# Fitting a helical minibinder to a leucine-rich repeat protein

The surface covered by this binder is a patch of strands and neighbouring loops on a leucine-rich repeat domain-containing protein from a Chitinophagaceae bacterium. Tyrosines, a methionine and a proline offer places to nestle against, while asparagines, serines and arginines supply polar partners.

Target sequence: MKSRKMYIHFLWMFLLTVLVANAQTGYNPMGYASSVKDALKEPSGISTVSVYYNRGMIFDVEQGKNAPDAPLEKICELSNLRQFRLNGCPVNFNQERFFCGLSKLKQIELLEIRMSFKKFGPLSEKSMACLKKLRTLKRLNLPNQYPDEELAKLQILLPNCEIIINPYPEGE

The starting design, a 72-residue minibinder: SMEEEFQQALDWVQRAFDKSFAEYEGRVAEIEKYGGESAEEQFAAADELHDRQKEAIDAEYQRRLDEIAANH

The two are predicted to dock like this:
């Protein structure tokens, strides 16, 4: 009953399990995550987050399917975050809550927002006040949907930040 | 250098995700305009294709990181 083939089979299954587990926790020298949920697994080690939504959902690797991401406001727990890119948005996106959730970030250098649909209302005064707190911000890339008046006001509030309208067209 | 190679891999993965997302958003916009009664099935297919692309891009990024580390 204890054949060499059976023993080799169990060794192979165990080895594959260990390799898959190691691949999931992965070598991550650039501190990159593709979701807020994944970034929160090792928050002090994350410096770059780029999120890509499928109609308000992200692909959850652990579940193997689309699922809600962690609340975007939790990016404030990423104490070493330098770059954040938002592509699309969650179903319950609130622009003011998002910008004000960022206000605790002390190392953020790039904030980029790309949308295929106009989901944003105008920049509220509170949103602008919260964005002003991002003293380390060097570049702010916004979708082409804000009036020039709002952008000019924001530039006054962020004099050391390059504000760029994302040249990438919506929905192409 | 190893640092330069890691940065090149990071630049690549972000460009790959950006391209995949742009293609996805184009498909969604077309479905919104022309999908009709089968729109939800078409949305689900677009979501699935984007997810498979994201998985492939993530796997290739990890493969590149591992290769860079193994060569240094």
């Amino acid at each position: 009953m204890k054949s060499r083939k059976m023993y080799i089979h169990f060794l192979w299954m165990f080895l594959l399990t260990v390799l898959v587990a190691n691949a999931q926790t992965g070598y991550n020298p650039m501190g990159y995550a593709s979701s807020v949920k994944d970034a929160l697994k090792e928050p002090s080690g994350i410096s770059t987050v780029s999120v890509y939504y499928n109609r308000g959902m992200i692909f959850d690797v652990e579940q193997g399917k689309n699922a809600p991401d962690a609340p975007l406001e939790k990016i404030c727990e990423l104490s070493n975050l330098r770059q954040f890119r938002l592509n699309g948005c969650p179903v319950n996106f609130n622009q003011e809550r998002f910008f004000c959730g960022l206000s605790k970030l002390k190392q953020i250098e790039l904030l980029e927002i790309r949308m295929s649909f106009k989901k944003f209302g105008p920049l509220s005064e509170k949103s602008m006040a919260c964005l002003k707190k991002l003293r380390t911000l060097k570049r702010l890339n916004l979708p082409n949907q804000y009036p020039d008046e709002e952008l000019a006001k924001l530039q006054i509030l962020l004099p050391n930040c390059e504000i760029i309208i994302n040249p990438y067209p919506e929905g192409e | 250098s190893m640092e330069e190679e890691f940065q090149q891999a990071l630049d690549w993965v972000q460009r790959a995700f950006d391209k995949s997302f742009a293609e996805y958003e184009g498909r969604v916009a077309e479905i919104e305009k022309y999908g009709g009664e089968s729109a939800e099935e078409q949305f689900a297919a677009a979501d699935e294709l984007h997810d498979r692309q994201k998985e492939a891009i993530d796997a290739e990024y990890q493969r590149r990181l591992d290769e860079i580390a193994a060569n240094h």

The binder lay across this patch with two helices, reaching from the target's Y27–Y32 loop, past Y52 and N54, to R55. A script chose the edits, and each mutant was compared with the best design so far, called the reference. All structures and binding outcomes here came from computational prediction, and none was measured.

## 1. D18W

D18W, in helix 1, lowered predicted affinity. The aspartate had made a hydrogen bond to target Y52 and a salt bridge to target R114. Tryptophan lay against both, and against target N87 and M115, but the wider contact apparently could not replace the polar pairing.

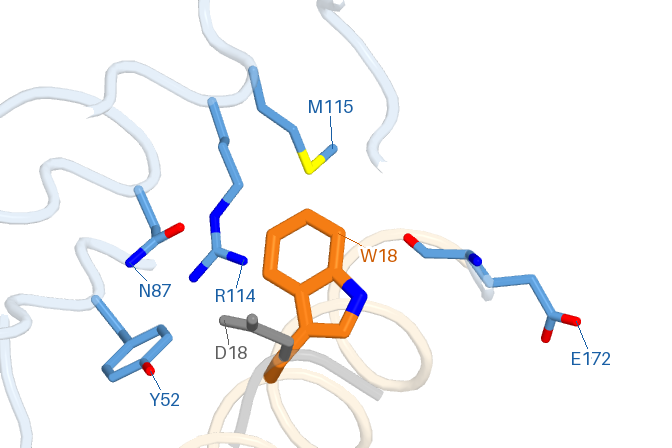
D18W, with the old side chain in gray, the new one in orange and target residues, including Y52, N87, R114 and M115, in blue. Throughout, dashed lines are the polar contacts of just the one model drawn; the text follows the consensus of the predictions, so the two can differ.

## 2. E40Y

E40Y, in helix 2, was predicted to be harmless but brought no gain, so the reference stood. The glutamate's salt bridge to target R55 disappeared, and tyrosine found no lasting partner. That bridge seemed to contribute little.

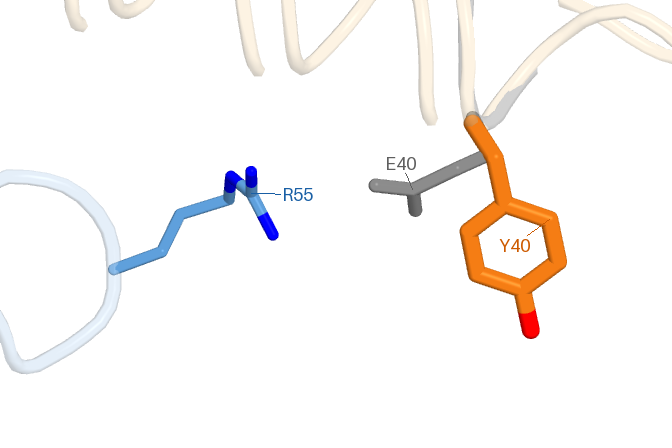
E40Y beside target R55.

## 3. E40Q

E40Q left predicted affinity about where it was. Glutamine keeps glutamate's shape without its charge, and it too let go of target R55. Binder D47 also paired with that arginine, which may explain why position 40 could do without it.

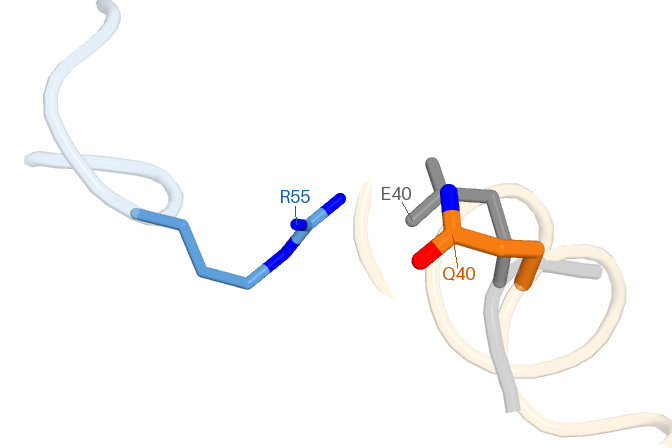
E40Q with target R55.

## 4. A22Y

With A22Y in helix 1, the mutant matched the reference in silico and was set aside. Alanine had touched target Y168, whereas tyrosine rested against the adjacent P169, in what looked like an even exchange.

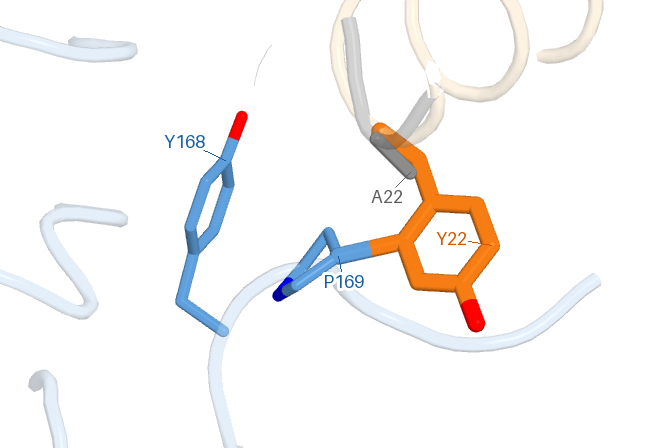
A22Y near target Y168 and P169.

## 5. K54E

K54E, in helix 2, made a far poorer predicted binder. Lysine had donated a hydrogen bond to the backbone of target Y52. Glutamate cannot do that, and it puts another negative charge near binder D51 and E55. Either could matter, but the mutant could not be placed reliably on the target, leaving its contacts unknown.

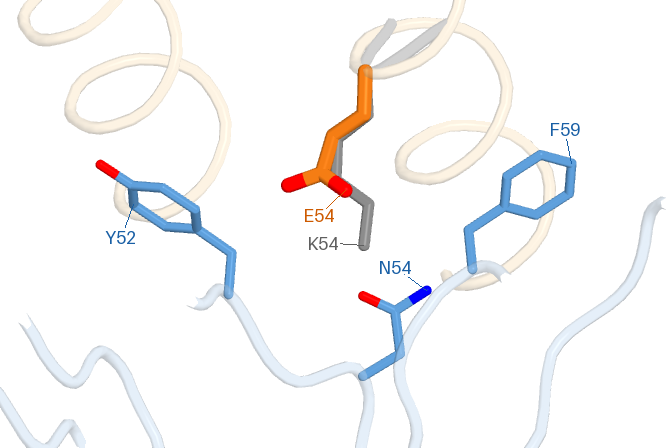
K54E laid onto the reference's pose, with target Y52, N54 and F59.

## 6. F6R

F6R, early in helix 1, was predicted to be very harmful. Phenylalanine had nestled against target Y27, P29 and M30, of which arginine kept only M30. Binder L10, L65 and A69 also lost contacts with this loop, suggesting that a long, charged side chain unsettled a largely nonpolar cluster.

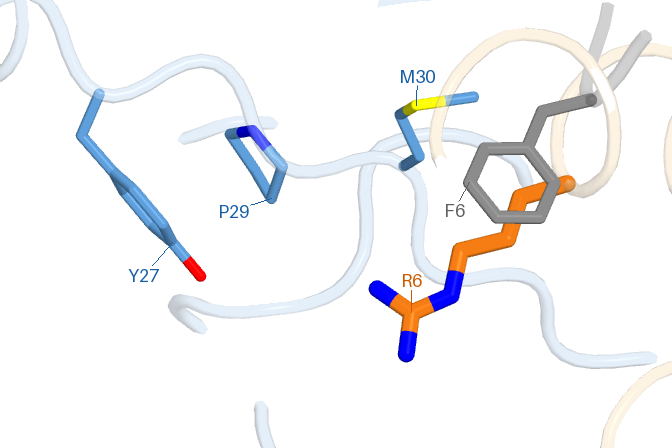
F6R at target Y27, P29 and M30.

## 7. F21E

The helix 1 edit F21E sent predicted affinity sharply lower. The ring had covered target Y52 and N87, while glutamate reached only Y52. The binder shifted, and its D47 and D51 lost hydrogen bonds to target N54. The ring probably helped seat the middle of the interface.

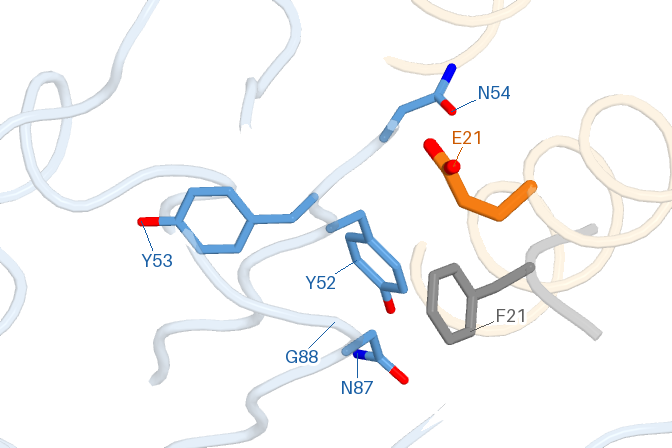
F21E among target Y52, Y53, N54, N87 and G88.

## 8. Y61L

Y61L, in helix 2, underperformed by a wide margin in silico. Tyrosine had leaned on target Y32. Leucine kept that contact and added target M30, while binder F6 lost its own contact with M30. These modest changes do not readily explain so large a drop, though the aromatic ring may matter.

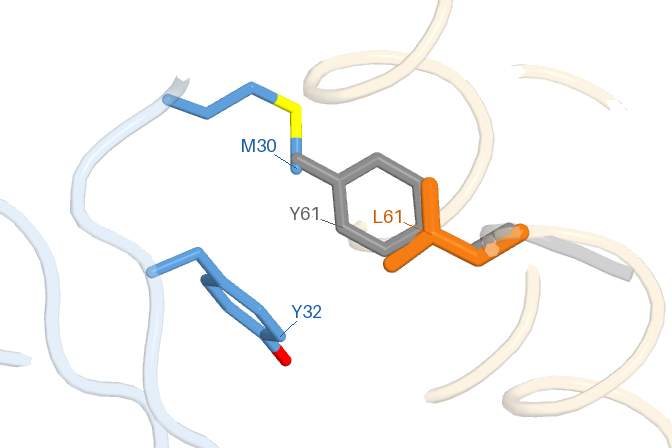
Y61L next to target M30 and Y32.

## 9. F6Q

F6Q gave a better predicted binder, which became the reference. Glutamine preserved phenylalanine's contacts with target P29 and M30 and formed a hydrogen bond to target Y27. Being neutral and shorter than arginine, it may have fitted the loop more comfortably.

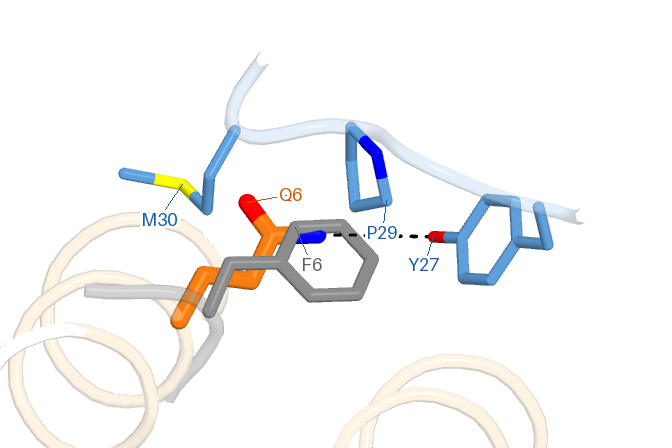
F6Q at target Y27, P29 and M30.

## 10. D51N

Added to the F6Q design, D51N in helix 2 made no appreciable difference to predicted affinity and was not kept. Like aspartate, asparagine hydrogen-bonded to target N54 and N66 and touched target F59, so the charge seemed unnecessary. Binder K54 and Q62 lost their bonds to the target backbone without evident net cost.

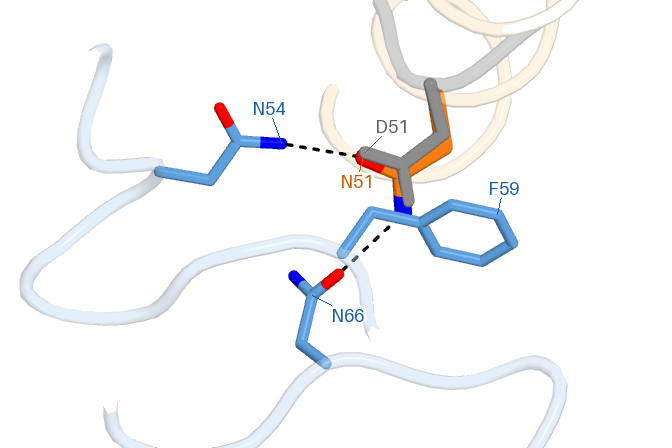
D51N with target N54, F59 and N66.

## 11. K54L

K54L was predicted to be severely harmful. Leucine gave up the bond to the target's Y52 backbone and only grazed its N54 and F59, while binder D18 and Y24 lost polar contacts. Since the previous mutant had tolerated losing that backbone bond, lysine's positive charge or reach may count for more than the bond alone.

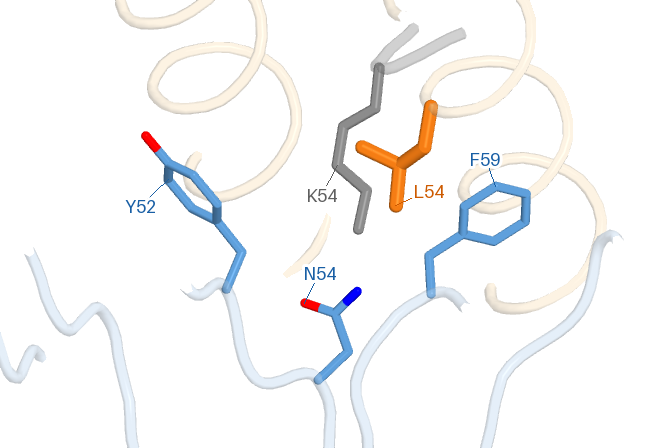
K54L near target Y52, N54 and F59.

## 12. Y24W

The Y24W mutant, altered in helix 1, underperformed in silico. Tyrosine had rested on target N54 and hydrogen-bonded to the backbone of target R55. Tryptophan touched both residues but made no such bond, which points to a role for the tyrosine hydroxyl.

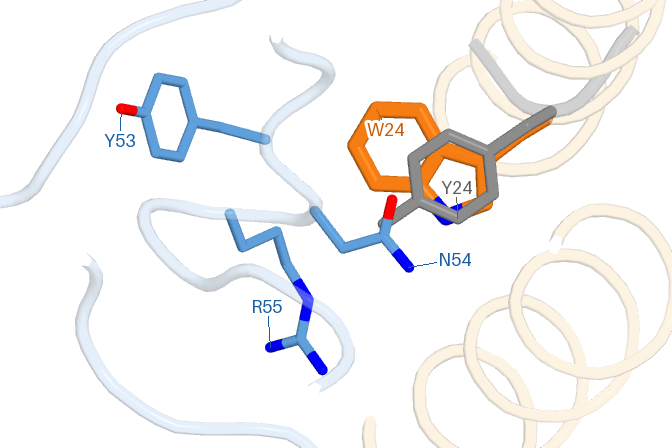
Y24W alongside target Y53, N54 and R55.

## 13. F17H

F17H, in helix 1, raised predicted affinity and joined F6Q in the reference. Phenylalanine had sat against target Y32 and Y52. Histidine stayed against Y52 and hydrogen-bonded to Y32, while binder D58 gained a bond to target S34. A small polar ring plausibly suits these tyrosines, which offer both flat faces and hydroxyl groups.

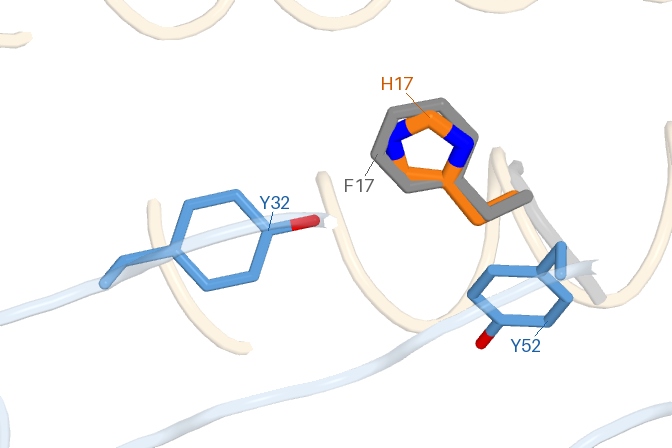
F17H with target Y32 and Y52.

## 14. R15F

R15F, in helix 1, performed on a par with the new reference in silico and was left behind. Neither arginine nor phenylalanine engaged the target consistently, so the added hydrophobic surface presumably had nothing to cover.

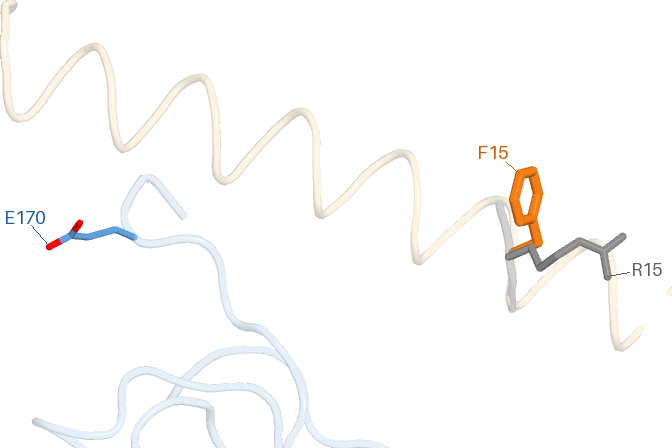
R15F and target E170.

## 15. K19V

After K19V, a turn further along helix 1, predicted affinity was essentially unchanged. Neither side chain held a stable contact with the target. A salt bridge appeared between binder E32 and target R55 without apparent benefit, and the reference stayed.

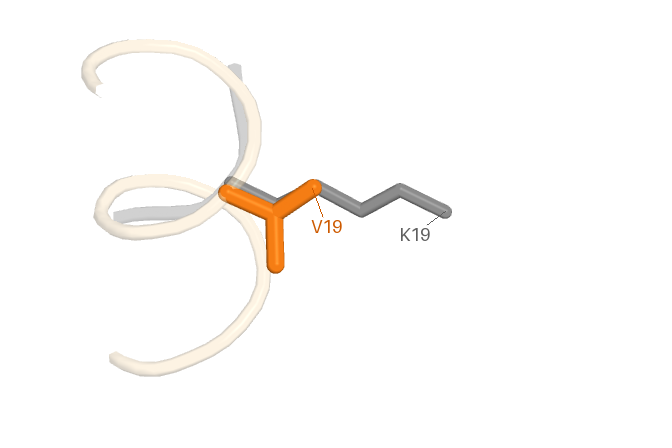
K19V, with no target residue close enough to draw.

## 16. F43Y

F43Y, in helix 2, was predicted to be neither helpful nor harmful and was not adopted. Both rings lay against target R55, and the extra hydroxyl found no bonding partner on the target. Either aromatic face seemed to serve the arginine.

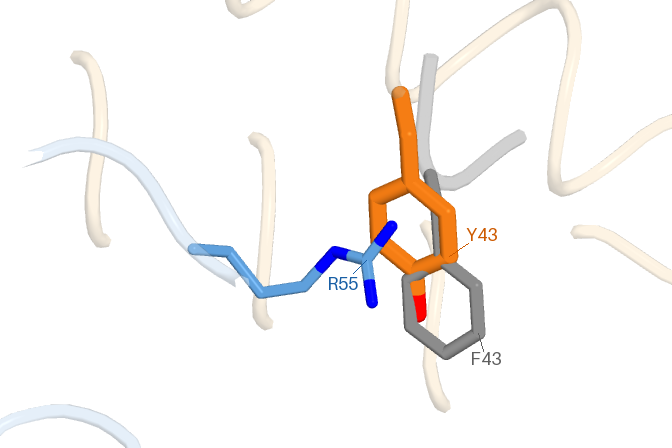
F43Y beside target R55.

## 17. Q6I

Q6I produced a comparable predicted binder, so glutamine remained. Isoleucine kept the contacts with target P29 and M30 but dropped the hydrogen bond to target Y27. The earlier gain from F6Q may therefore owe more to an uncharged side chain smaller than phenylalanine than to that bond.

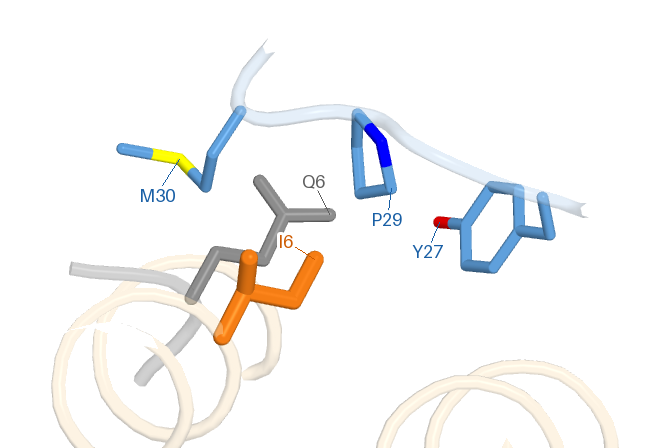
Q6I at target Y27, P29 and M30.

## 18. E25W

E25W, in helix 1, tied with the reference in silico and was not carried forward. In the reference, glutamate only brushed target S116 and F117. Tryptophan spread over target R55, I58, M115 and F117, and the contacts do not explain why this brought no gain.

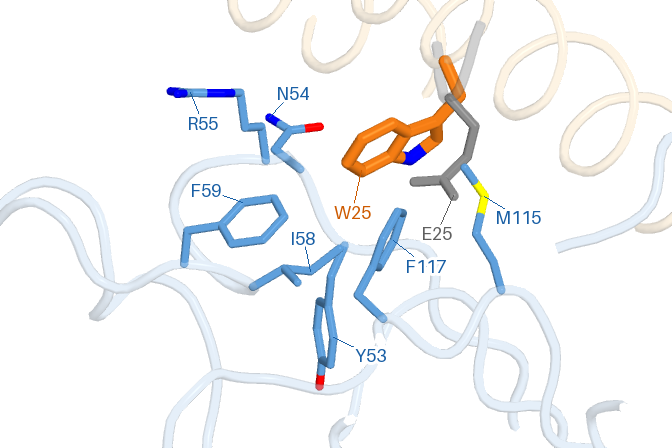
E25W among target residues including R55, I58, M115 and F117.

## What this target wants from a binder

The best design carried F6Q/F17H. It was a far better predicted binder than the starting design, with a confidently modelled interface.

Final sequence: SMEEEQQQALDWVQRAHDKSFAEYEGRVAEIEKYGGESAEEQFAAADELHDRQKEAIDAEYQRRLDEIAANH

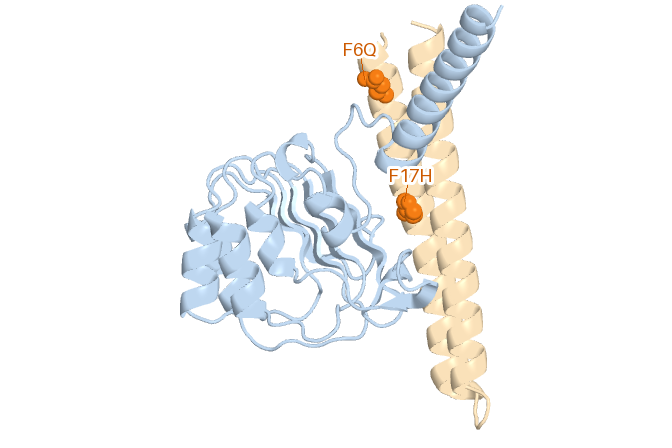
The final complex, with the target in pale blue, the binder in pale orange and the F6Q/F17H side chains as orange spheres.

On helix 1, the predictions favor a medium-sized, uncharged residue at position 6, such as glutamine or isoleucine, against target P29 and M30. They favor histidine at 17 for target Y32 and Y52, aspartate at 18 to bond with target Y52, and phenylalanine at 21 over target Y52 and N87. Tyrosine at 24 reaches the target's R55 backbone.

On helix 2, they favor lysine at 54 by the target's Y52 backbone and tyrosine at 61 against its Y32. Position 51 accepts aspartate or asparagine to bond with target N54 and N66, and position 43 accepts phenylalanine or tyrosine. Binder positions 15, 19, 22, 25 and 40 tolerated the edits tried without benefiting.

The predictions argue against arginine at 6, glutamate at 21, leucine at 61, glutamate or leucine at 54, and tryptophan in place of the hydrogen-bonding residues at 18 and 24. Throughout, matching the local chemistry did more for predicted affinity than adding bulk.